# A nanobody against the sigma 54 modulation protein

The binder covers a mostly helical surface of the sigma 54 modulation protein / S30EA ribosomal protein from Gammaproteobacteria. A helix near the start of the chain supplies most of the site, with alanine and glycine among longer polar and charged residues. Beside it lie a loop serine and, from farther along the chain, an asparagine, a tyrosine and an aspartate.

Target sequence, possibly one domain of the protein: MHLQINPAQGVTVSEALEGHLRQRLETIERRFGDQLTRIEAYFTDVNGPKGGVNKQCKLEARPRGLDPVAAEHLSENAYDAASGAADRLEKVLDKRFGKLESRS

Starting binder, a 117-residue nanobody (VHH): DVQLVESGGGVVQPGGSLRLSCVASGYDFDNVGFGWYRQAPGKEREKVAHIYGEITTTYADSAKGRFTISRDESKNTVYLQMNSLRPEDTAAYYCRAVEFYTERSYWGQGTLVTVSS

Here is the predicted structure of the unmutated complex.
Amino acid sequence: MHLQINPAQGVTVSEALEGHLRQRLETIERRFGDQLTRIEAYFTDVNGPKGGVNKQCKLEARPRGLDPVAAEHLSENAYDAASGAADRLEKVLDKRFGKLESRS
Amino acid sequence: DVQLVESGGGVVQPGGSLRLSCVASGYDFDNVGFGWYRQAPGKEREKVAHIYGEITTTYADSAKGRFTISRDESKNTVYLQMNSLRPEDTAAYYCRAVEFYTERSYWGQGTLVTVSS
């Protein structure tokens, strides 16, 4: 499957942040990669410079021949937002495809 | 404080193979990505390959199909297997570590690869 990172709003998507996201998606690729064409990622700073829990990562998975599914997570930093979104996306895909072995 | 030591460079004939090693210390596996870069004389340093986690790899177009990046966590070592070497692969090869969250880069001292008859 292919990862597409869309233009971010208020978040710089560095090579390191991209690498972190790719690492966190390894389980999804292993379990569902043959069933997905791509995952699209969106990073947004929802509160700007105010700080706190303000970084959002949204992940949208594109199954072959099926409607997209999505998950998102909001956190204090973009790395944790990516991790949380990836974890939630795995759960959504597990329900969508009914895999038995992915219980966390 | 990530520290990186490259080895495995040398002189090889066209079509030959080399395996570069990068021994890393001072890092947490889940918080660091690794890559190999190269710099030929008079050229800018360029990406060859990156590895994130266990299986996530990316390659420059010039390396695809000929080079393989891999890692052995038990030895804290990142490898670059280079096959079908060409004279244009002649360069100093550098290991890079990027810490997530801080986005700091660490570089090794480099190992020289020369591909010539």

Residues are numbered sequentially along each chain, without an antibody numbering scheme. All structures and binding effects here are computed, and none has been tested by experiment. Each trial edits the template, meaning the best design so far, and is judged against it. Edits carry forward only when the variant becomes the template.

## CDR3 and CDR1 along the helix

Trial 1 makes F100Y in CDR3, where the binder's Phe100 rests against the target's Ala16, Gly19, His20 and Tyr79. Here the edit raises predicted binding, and the variant becomes the template. Tyr100 keeps that packing, hydrogen-bonds to target Gln23 and adds a backbone hydrogen bond to Tyr79, while binder Tyr52 gains contact with target Arg22. Tyrosine probably suits the spot because its ring covers small residues and its hydroxyl reaches a polar neighbour.

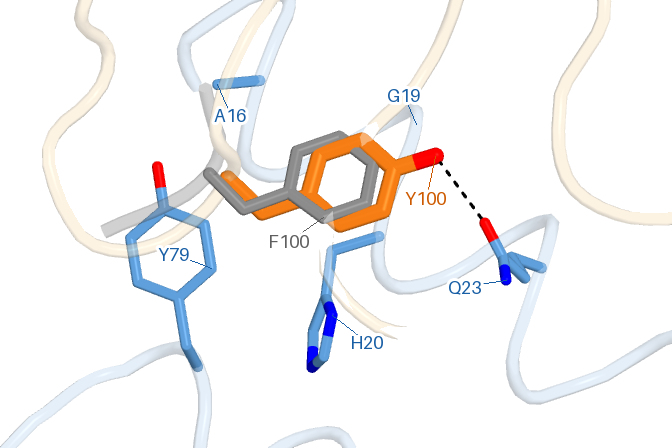
F100Y, with the old side chain in gray, the new one in orange, and target Ala16, Gly19, His20, Gln23 and Tyr79 in blue. Only one of the repeated predictions is pictured each time, with dashes for its possible hydrogen bonds; some don't hold up in repeat predictions, and the text doesn't count them.

Trial 2 makes D30N in CDR1, where binder Asp30 forms a salt bridge with target Arg24. The predicted outcome is no real change in binding. Neutral Asn30 gives up the bridge and only grazes target Gln23, suggesting that this charge pair contributes little.

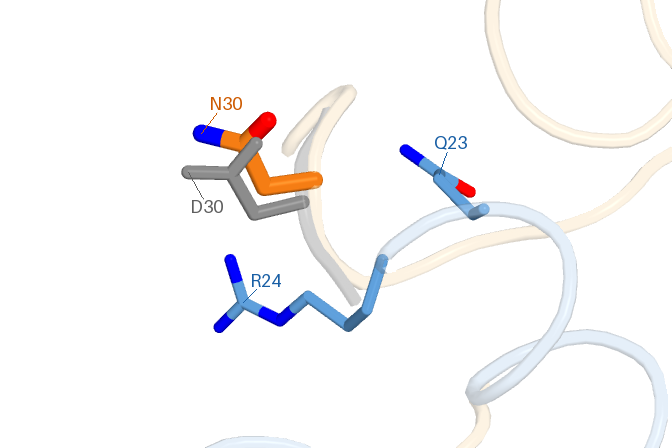
D30N beside target Gln23 and Arg24.

Trial 3 makes Y101K in CDR3. Binder Tyr101 lies against the target's His20, Tyr79 and Asp80 and hydrogen-bonds to Asp80. The prediction is binding greatly weakened relative to the template. Lys101 hardly reaches Tyr79 or Asp80, and the binder's framework Tyr37 loses its hydrogen bond to target Glu15. A positive charge near Asp80 apparently cannot replace the broad face of a ring.

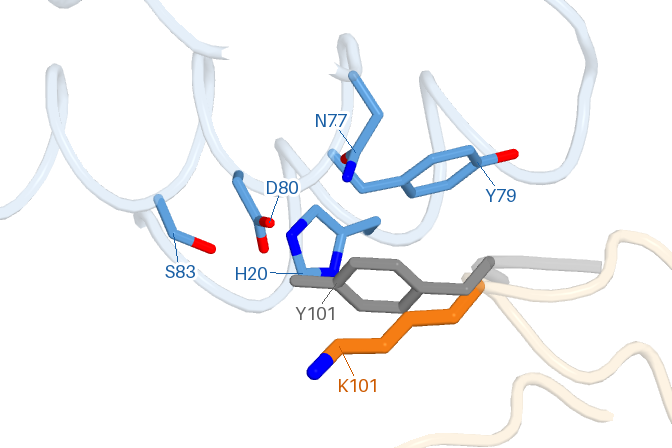
Y101K with target His20, Asn77, Tyr79, Asp80 and Ser83.

Trial 4 makes G33F in CDR1, where binder Gly33 has no consistent contact with the target. The variant is expected to gain a great deal of affinity, and it becomes the template. Phe33 settles against target Glu15 and Gly19, probably filling space left open between two glycines. CDR2 adjusts: Tyr52 gains contact with target Gln23, while His50 and Gly53 lose hydrogen bonds and Thr56 leaves target Arg22. The added packing seems to outweigh those losses.

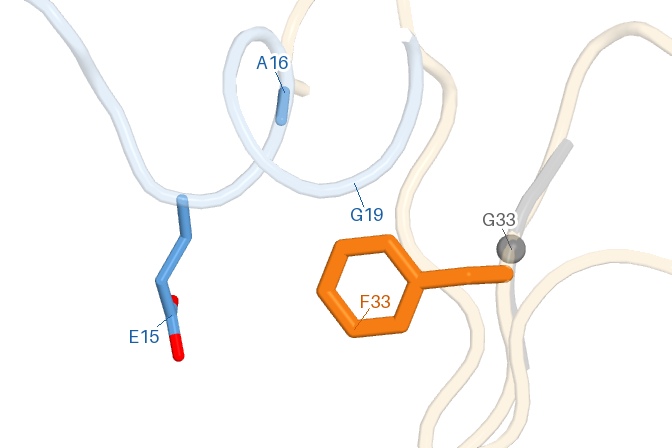
G33F with target Glu15, Ala16 and Gly19.

## The aromatic residues of CDR2 and CDR3

Trial 5 makes Y101F. In this template, binder Tyr101 leans on target Tyr79 and hydrogen-bonds to Asp80. If the edit goes ahead, the variant is predicted to match the template as a binder, so the template stays. Phe101 keeps the Tyr79 contact without the hydrogen bond, though binder Glu103 no longer packs against Tyr79. Taken with the lysine result, this suggests that the ring matters more than its hydroxyl.

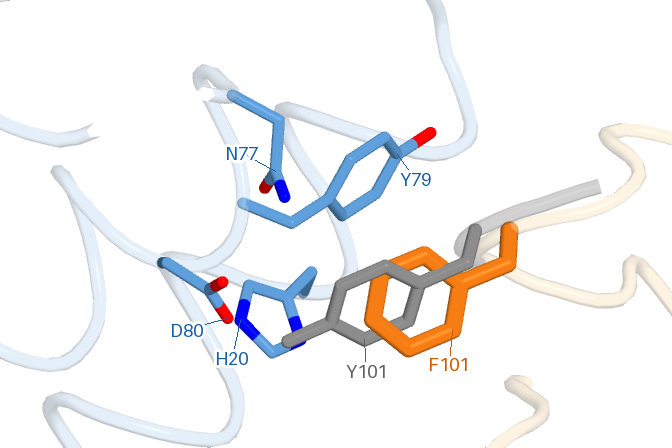
Y101F with target His20, Asn77, Tyr79 and Asp80.

Trial 6 makes Y52F in CDR2, where binder Tyr52 spans the target's Gly19, Arg22 and Gln23. The model gives severely impaired binding. Phe52 retains only Gly19, binder Phe33 shifts from target Gly19 to Ala16, and binder Tyr37 and Val98 lose contacts. The hydroxyl may help seat the ring among polar side chains, although no hydrogen bond from it is seen that would explain so large a loss.

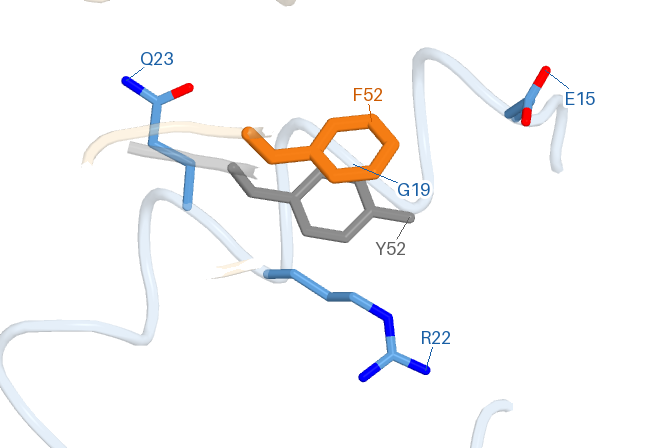
Y52F with target Glu15, Gly19, Arg22 and Gln23.

Trial 7 makes Y100M. Binder Tyr100 now contacts the target's Ala16, Gly19, His20, Gln23 and Tyr79, with hydrogen bonds to Gln23 and the Gly19 backbone, and another through backbone to Tyr79. Here the edit lowers predicted binding. Met100 keeps His20, Gln23 and Tyr79 but leaves Ala16 and Gly19, and of the hydrogen bonds only the one to Tyr79 survives. A flexible chain probably covers this flat stretch less well, and it lacks the hydroxyl that distinguishes tyrosine from phenylalanine.

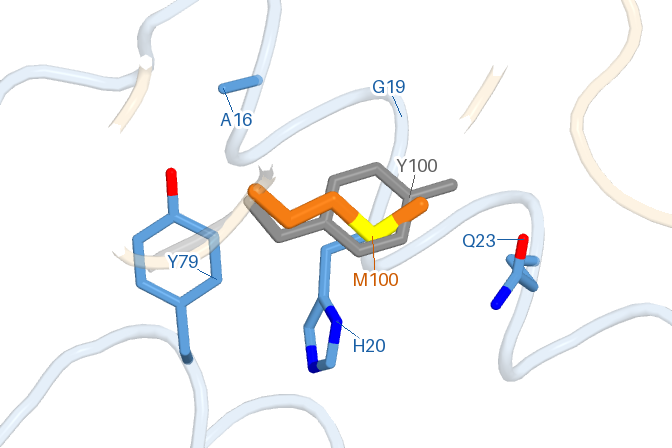
Y100M with target Ala16, Gly19, His20, Gln23 and Tyr79.

## Acidic binder residues and the CDR1 edge

Trial 8 makes E103L in CDR3. Binder Glu103 hydrogen-bonds to target Ser14 and Tyr79 and sits against Ala16 and Tyr79. The predicted outcome is a large loss of binding. The variant cannot be placed reliably on the target, so its contacts are unknown. Leucine offers nothing to the two target hydroxyls, which suggests that this position needs a hydrogen-bond acceptor.

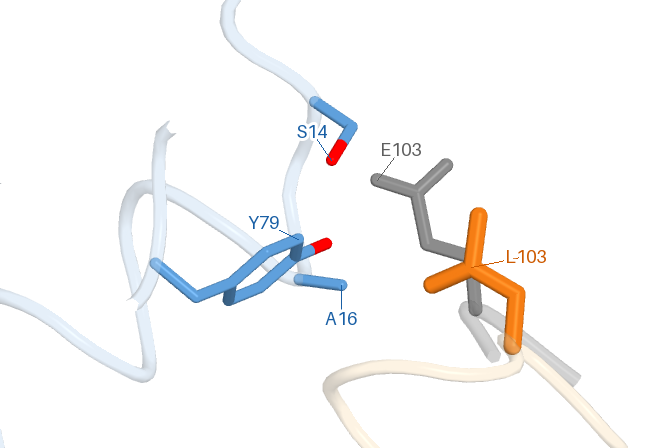
E103L with target Ser14, Ala16 and Tyr79.

Trial 9 combines D30F, T56Q and E99N. Binder Asp30 only brushes target Gln23, Thr56 in CDR2 hydrogen-bonds to target Glu26, and Glu99 in CDR3 skims target Ala16. Binding is predicted to be much weaker than the template's. Gln56 trades its Glu26 hydrogen bonds for one to target Glu29 and lies along Arg22 and Glu26, while Phe30 and Asn99 remain marginal. Binder Val98 and Tyr101 also lose their hold on the target. No single edit can be blamed.

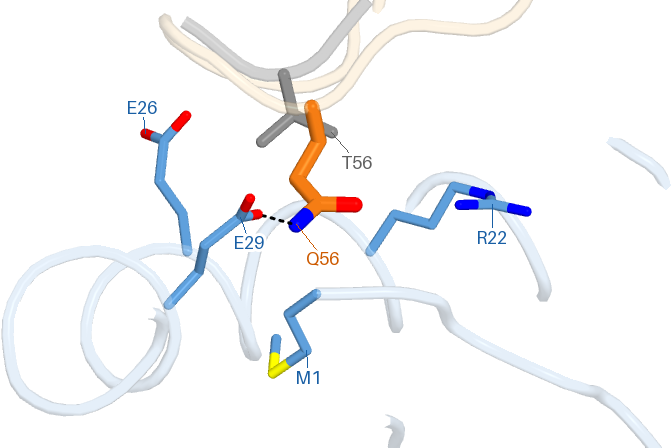
T56Q with target Met1, Arg22, Glu26 and Glu29.

Trial 10 makes E99D alone, shortening the binder residue that skims target Ala16. The variant is expected to lose much of its affinity. Asp99 is just as marginal, but binder Tyr101 loses its bond to target Asp80 and Glu103 its packing against Tyr79. Direct contacts do not explain the drop, and Glu99 may instead support the shape of CDR3.

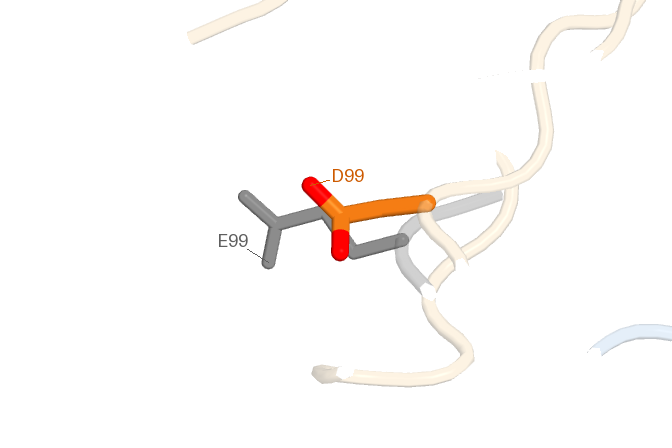
E99D, with no target residue close enough to be drawn.

Trial 11 makes D30N again, now in the template carrying Phe33, where binder Asp30 has only a glancing contact with target Gln23. With this edit, the variant is predicted to equal the template. Asn30 is equally peripheral. Binder Glu54 comes near the like-charged target Glu26, at no evident net cost.

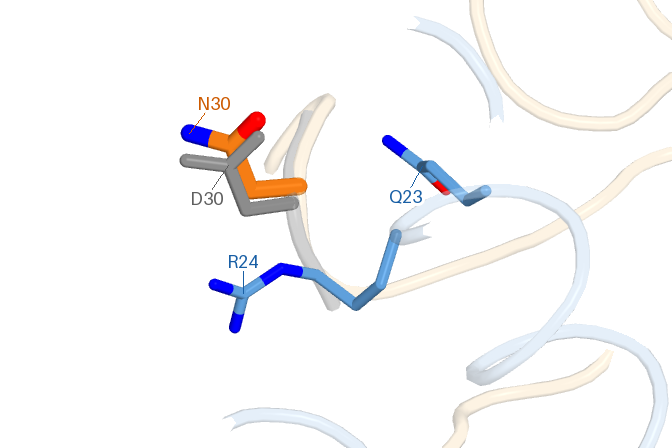
D30N near target Gln23 and Arg24.

Trial 12 makes D30S at that same position on the fringe of target Gln23. The model gives essentially unaltered binding. Ser30 stays on the fringe, while binder Tyr52, Ile55 and Thr56 pick up contacts with target Gln23, Arg30 and Arg22 respectively. Small polar residues appear interchangeable here, probably because they engage the target so little.

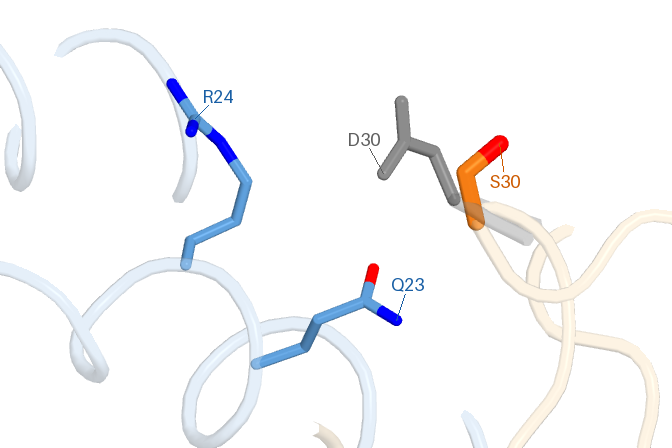
D30S near target Gln23 and Arg24.

## CDR2 and its neighbouring loops

Trial 13 combines F29Y, G53D and Y101F. Binder Phe29 in CDR1 makes a backbone hydrogen bond to target Gln23, Gly53 in CDR2 lightly touches Gln23 and Glu26, and Tyr101 engages target Tyr79 and Asp80. Here the edits sharply lower predicted binding. Tyr29 loses steady contact, Asp53 hydrogen-bonds to Gln23, and Phe101 keeps Tyr79. Binder Glu54 and Ile55 lose their backbone bonds to Glu26. Since Y101F alone is neutral, suspicion falls on the other two edits, which this trial cannot separate.

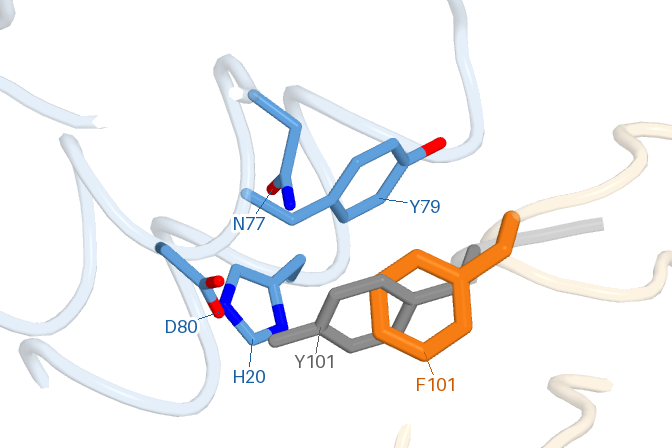
Y101F, one edit of the combination, with target His20, Asn77, Tyr79 and Asp80.

Trial 14 combines H50Y, G53D and E103H. Binder His50 just reaches target Glu15, Gly53 skims Gln23 and Glu26, and Glu103 engages Ser14, Ala16 and Tyr79. The predicted outcome is a severe loss of binding. The nanobody adopts a different pose, with Tyr50 hydrogen-bonded to target Asp67, His103 against the target's Leu66 and Arg96, and Asp53 out of steady contact. Together the edits seem to disfavor the original fit.

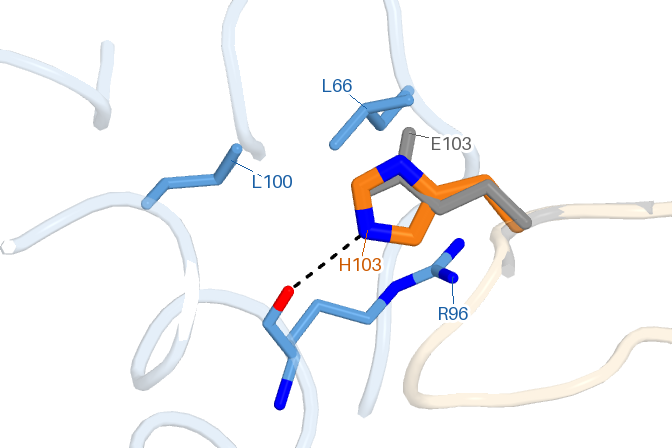
E103H with target Leu66, Arg96 and Leu100, the old binder laid onto the new pose.

Trial 15 combines D30E, Y52M and G53F. Binder Asp30 and Gly53 sit at the edge of target Gln23, with Gly53 also near Glu26, and Tyr52 covers Gly19, Arg22 and Gln23. The prediction is binding far weaker than the template's. No dependable pose emerges. Removing the tyrosine and adding bulk next door could each disturb CDR2, but their effects cannot be told apart.

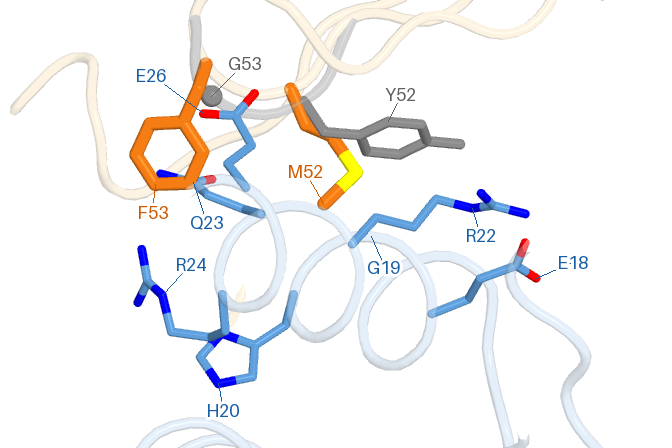
Y52M and G53F with target Glu18, Gly19, His20, Arg22, Gln23, Arg24 and Glu26, the variant laid onto the earlier design's pose.

## Along the helix from Glu15 to Arg30

Trial 16 makes R96Q at the base of CDR3, where the binder's Arg96 forms a salt bridge with target Glu15. The variant is expected to lose affinity heavily. Gln96 has no lasting target contact, binder Tyr37 loses its own bond to Glu15, and Glu103 loses its packing against target Tyr79. This charge pair appears to anchor the surrounding contacts, a job the shorter, neutral glutamine cannot do.

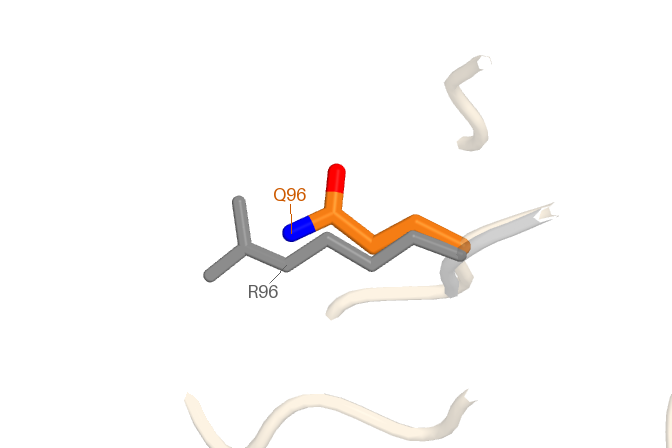
R96Q, with the old binder laid onto the new pose and no target residue close enough to be drawn.

Trial 17 makes Y52D, replacing the binder ring that covers target Gly19, Arg22 and Gln23. If the edit goes ahead, the template is predicted to be the better binder by far. The model finds no convincing placement for the variant. Aspartate could in principle pair with Arg22, but it is probably too short and polar to cover this surface. Given the phenylalanine result, both ring and hydroxyl appear to matter.

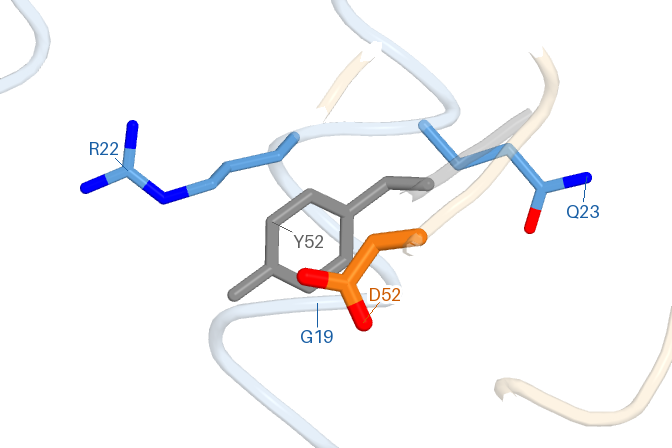
Y52D with target Gly19, Arg22 and Gln23.

Trial 18 combines D30N, I55F and E103D. Binder Asp30 grazes target Gln23, Ile55 in CDR2 lies against Glu26 and makes a backbone hydrogen bond to it, and Glu103 engages Ser14, Ala16 and Tyr79. The model gives improved binding, and the variant becomes the template with all three edits.

Phe55 keeps the Glu26 contacts and extends to target Glu29. Asp103 holds Ser14 and Ala16 but gives up Tyr79, and Asn30 stays peripheral. Binder Tyr52 and Tyr100 lose packing against Gln23, and Tyr100 loses its backbone bond to Tyr79. D30N alone is neutral, so the gain probably comes from the wider surface of Phe55, the shorter acid at 103, or both.

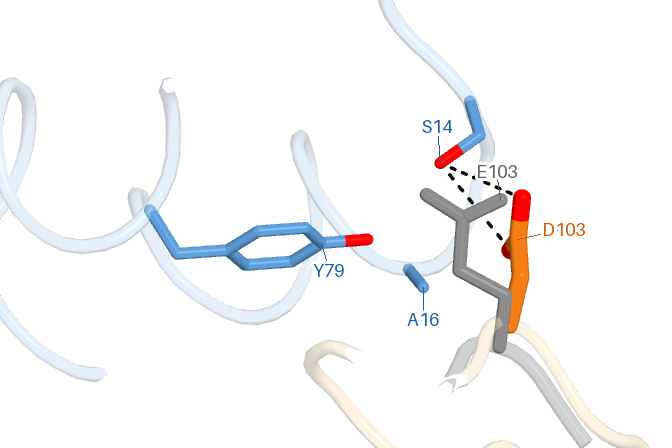
E103D with target Ser14, Ala16 and Tyr79.

Trial 19 makes G53Q, where binder Gly53 is in faint contact with target Gln23 and Glu26. Here the edit greatly lowers predicted binding. Gln53 lies against both residues, but binder Phe29 loses its backbone bond to Gln23, Glu54 its salt bridge to target Arg30, and Phe55 its contact with Glu29. Glycine may allow a close approach or a loop shape that a side chain prevents, consistent with the poor showing of every combination that replaces it.

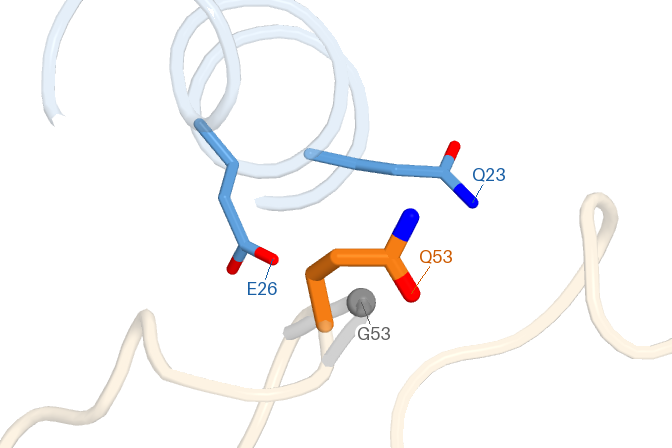
G53Q with target Gln23 and Glu26.

## What the target wants from a binder

The best design overall comes from trial 18 and carries D30N, G33F, I55F, F100Y and E103D. It is predicted to bind far better than the starting nanobody, and its interface is modelled with confidence.

Final sequence: DVQLVESGGGVVQPGGSLRLSCVASGYDFNNVFFGWYRQAPGKEREKVAHIYGEFTTTYADSAKGRFTISRDESKNTVYLQMNSLRPEDTAAYYCRAVEYYTDRSYWGQGTLVTVSS

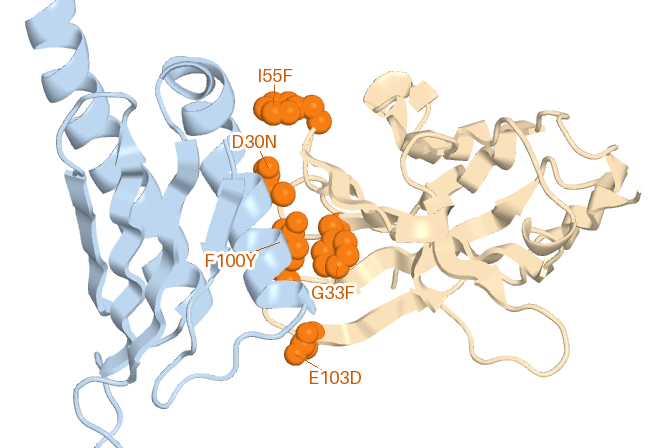
The whole final complex, with the target in pale blue, the binder in pale orange, and side chains that differ from the start as orange spheres.

The predictions favor aromatic cover over the helix around target Gly19, supplied by binder Phe33, Tyr52 and Tyr100. Tyrosine does better than phenylalanine at both 52 and 100. Binder position 101 needs a ring against target Tyr79, and either tyrosine or phenylalanine serves.

At one end of the site, the predictions favor binder Arg96 paired with target Glu15, and an acidic residue at 103 hydrogen-bonded to target Ser14. At the other, binder residues 54 to 56 hold target Glu26 through backbone hydrogen bonds, and Glu54 pairs with target Arg30. Phe55 fits here, though its benefit is not isolated from that of Asp103. Binder position 30 accepts aspartate, asparagine or serine.

The predictions argue against swapping the binder's central rings for flexible or charged chains, neutralizing its Arg96, or putting leucine at 103. They also favor leaving its Gly53 and Glu99 alone: both make little contact with the target, yet editing either brings a large predicted loss of binding.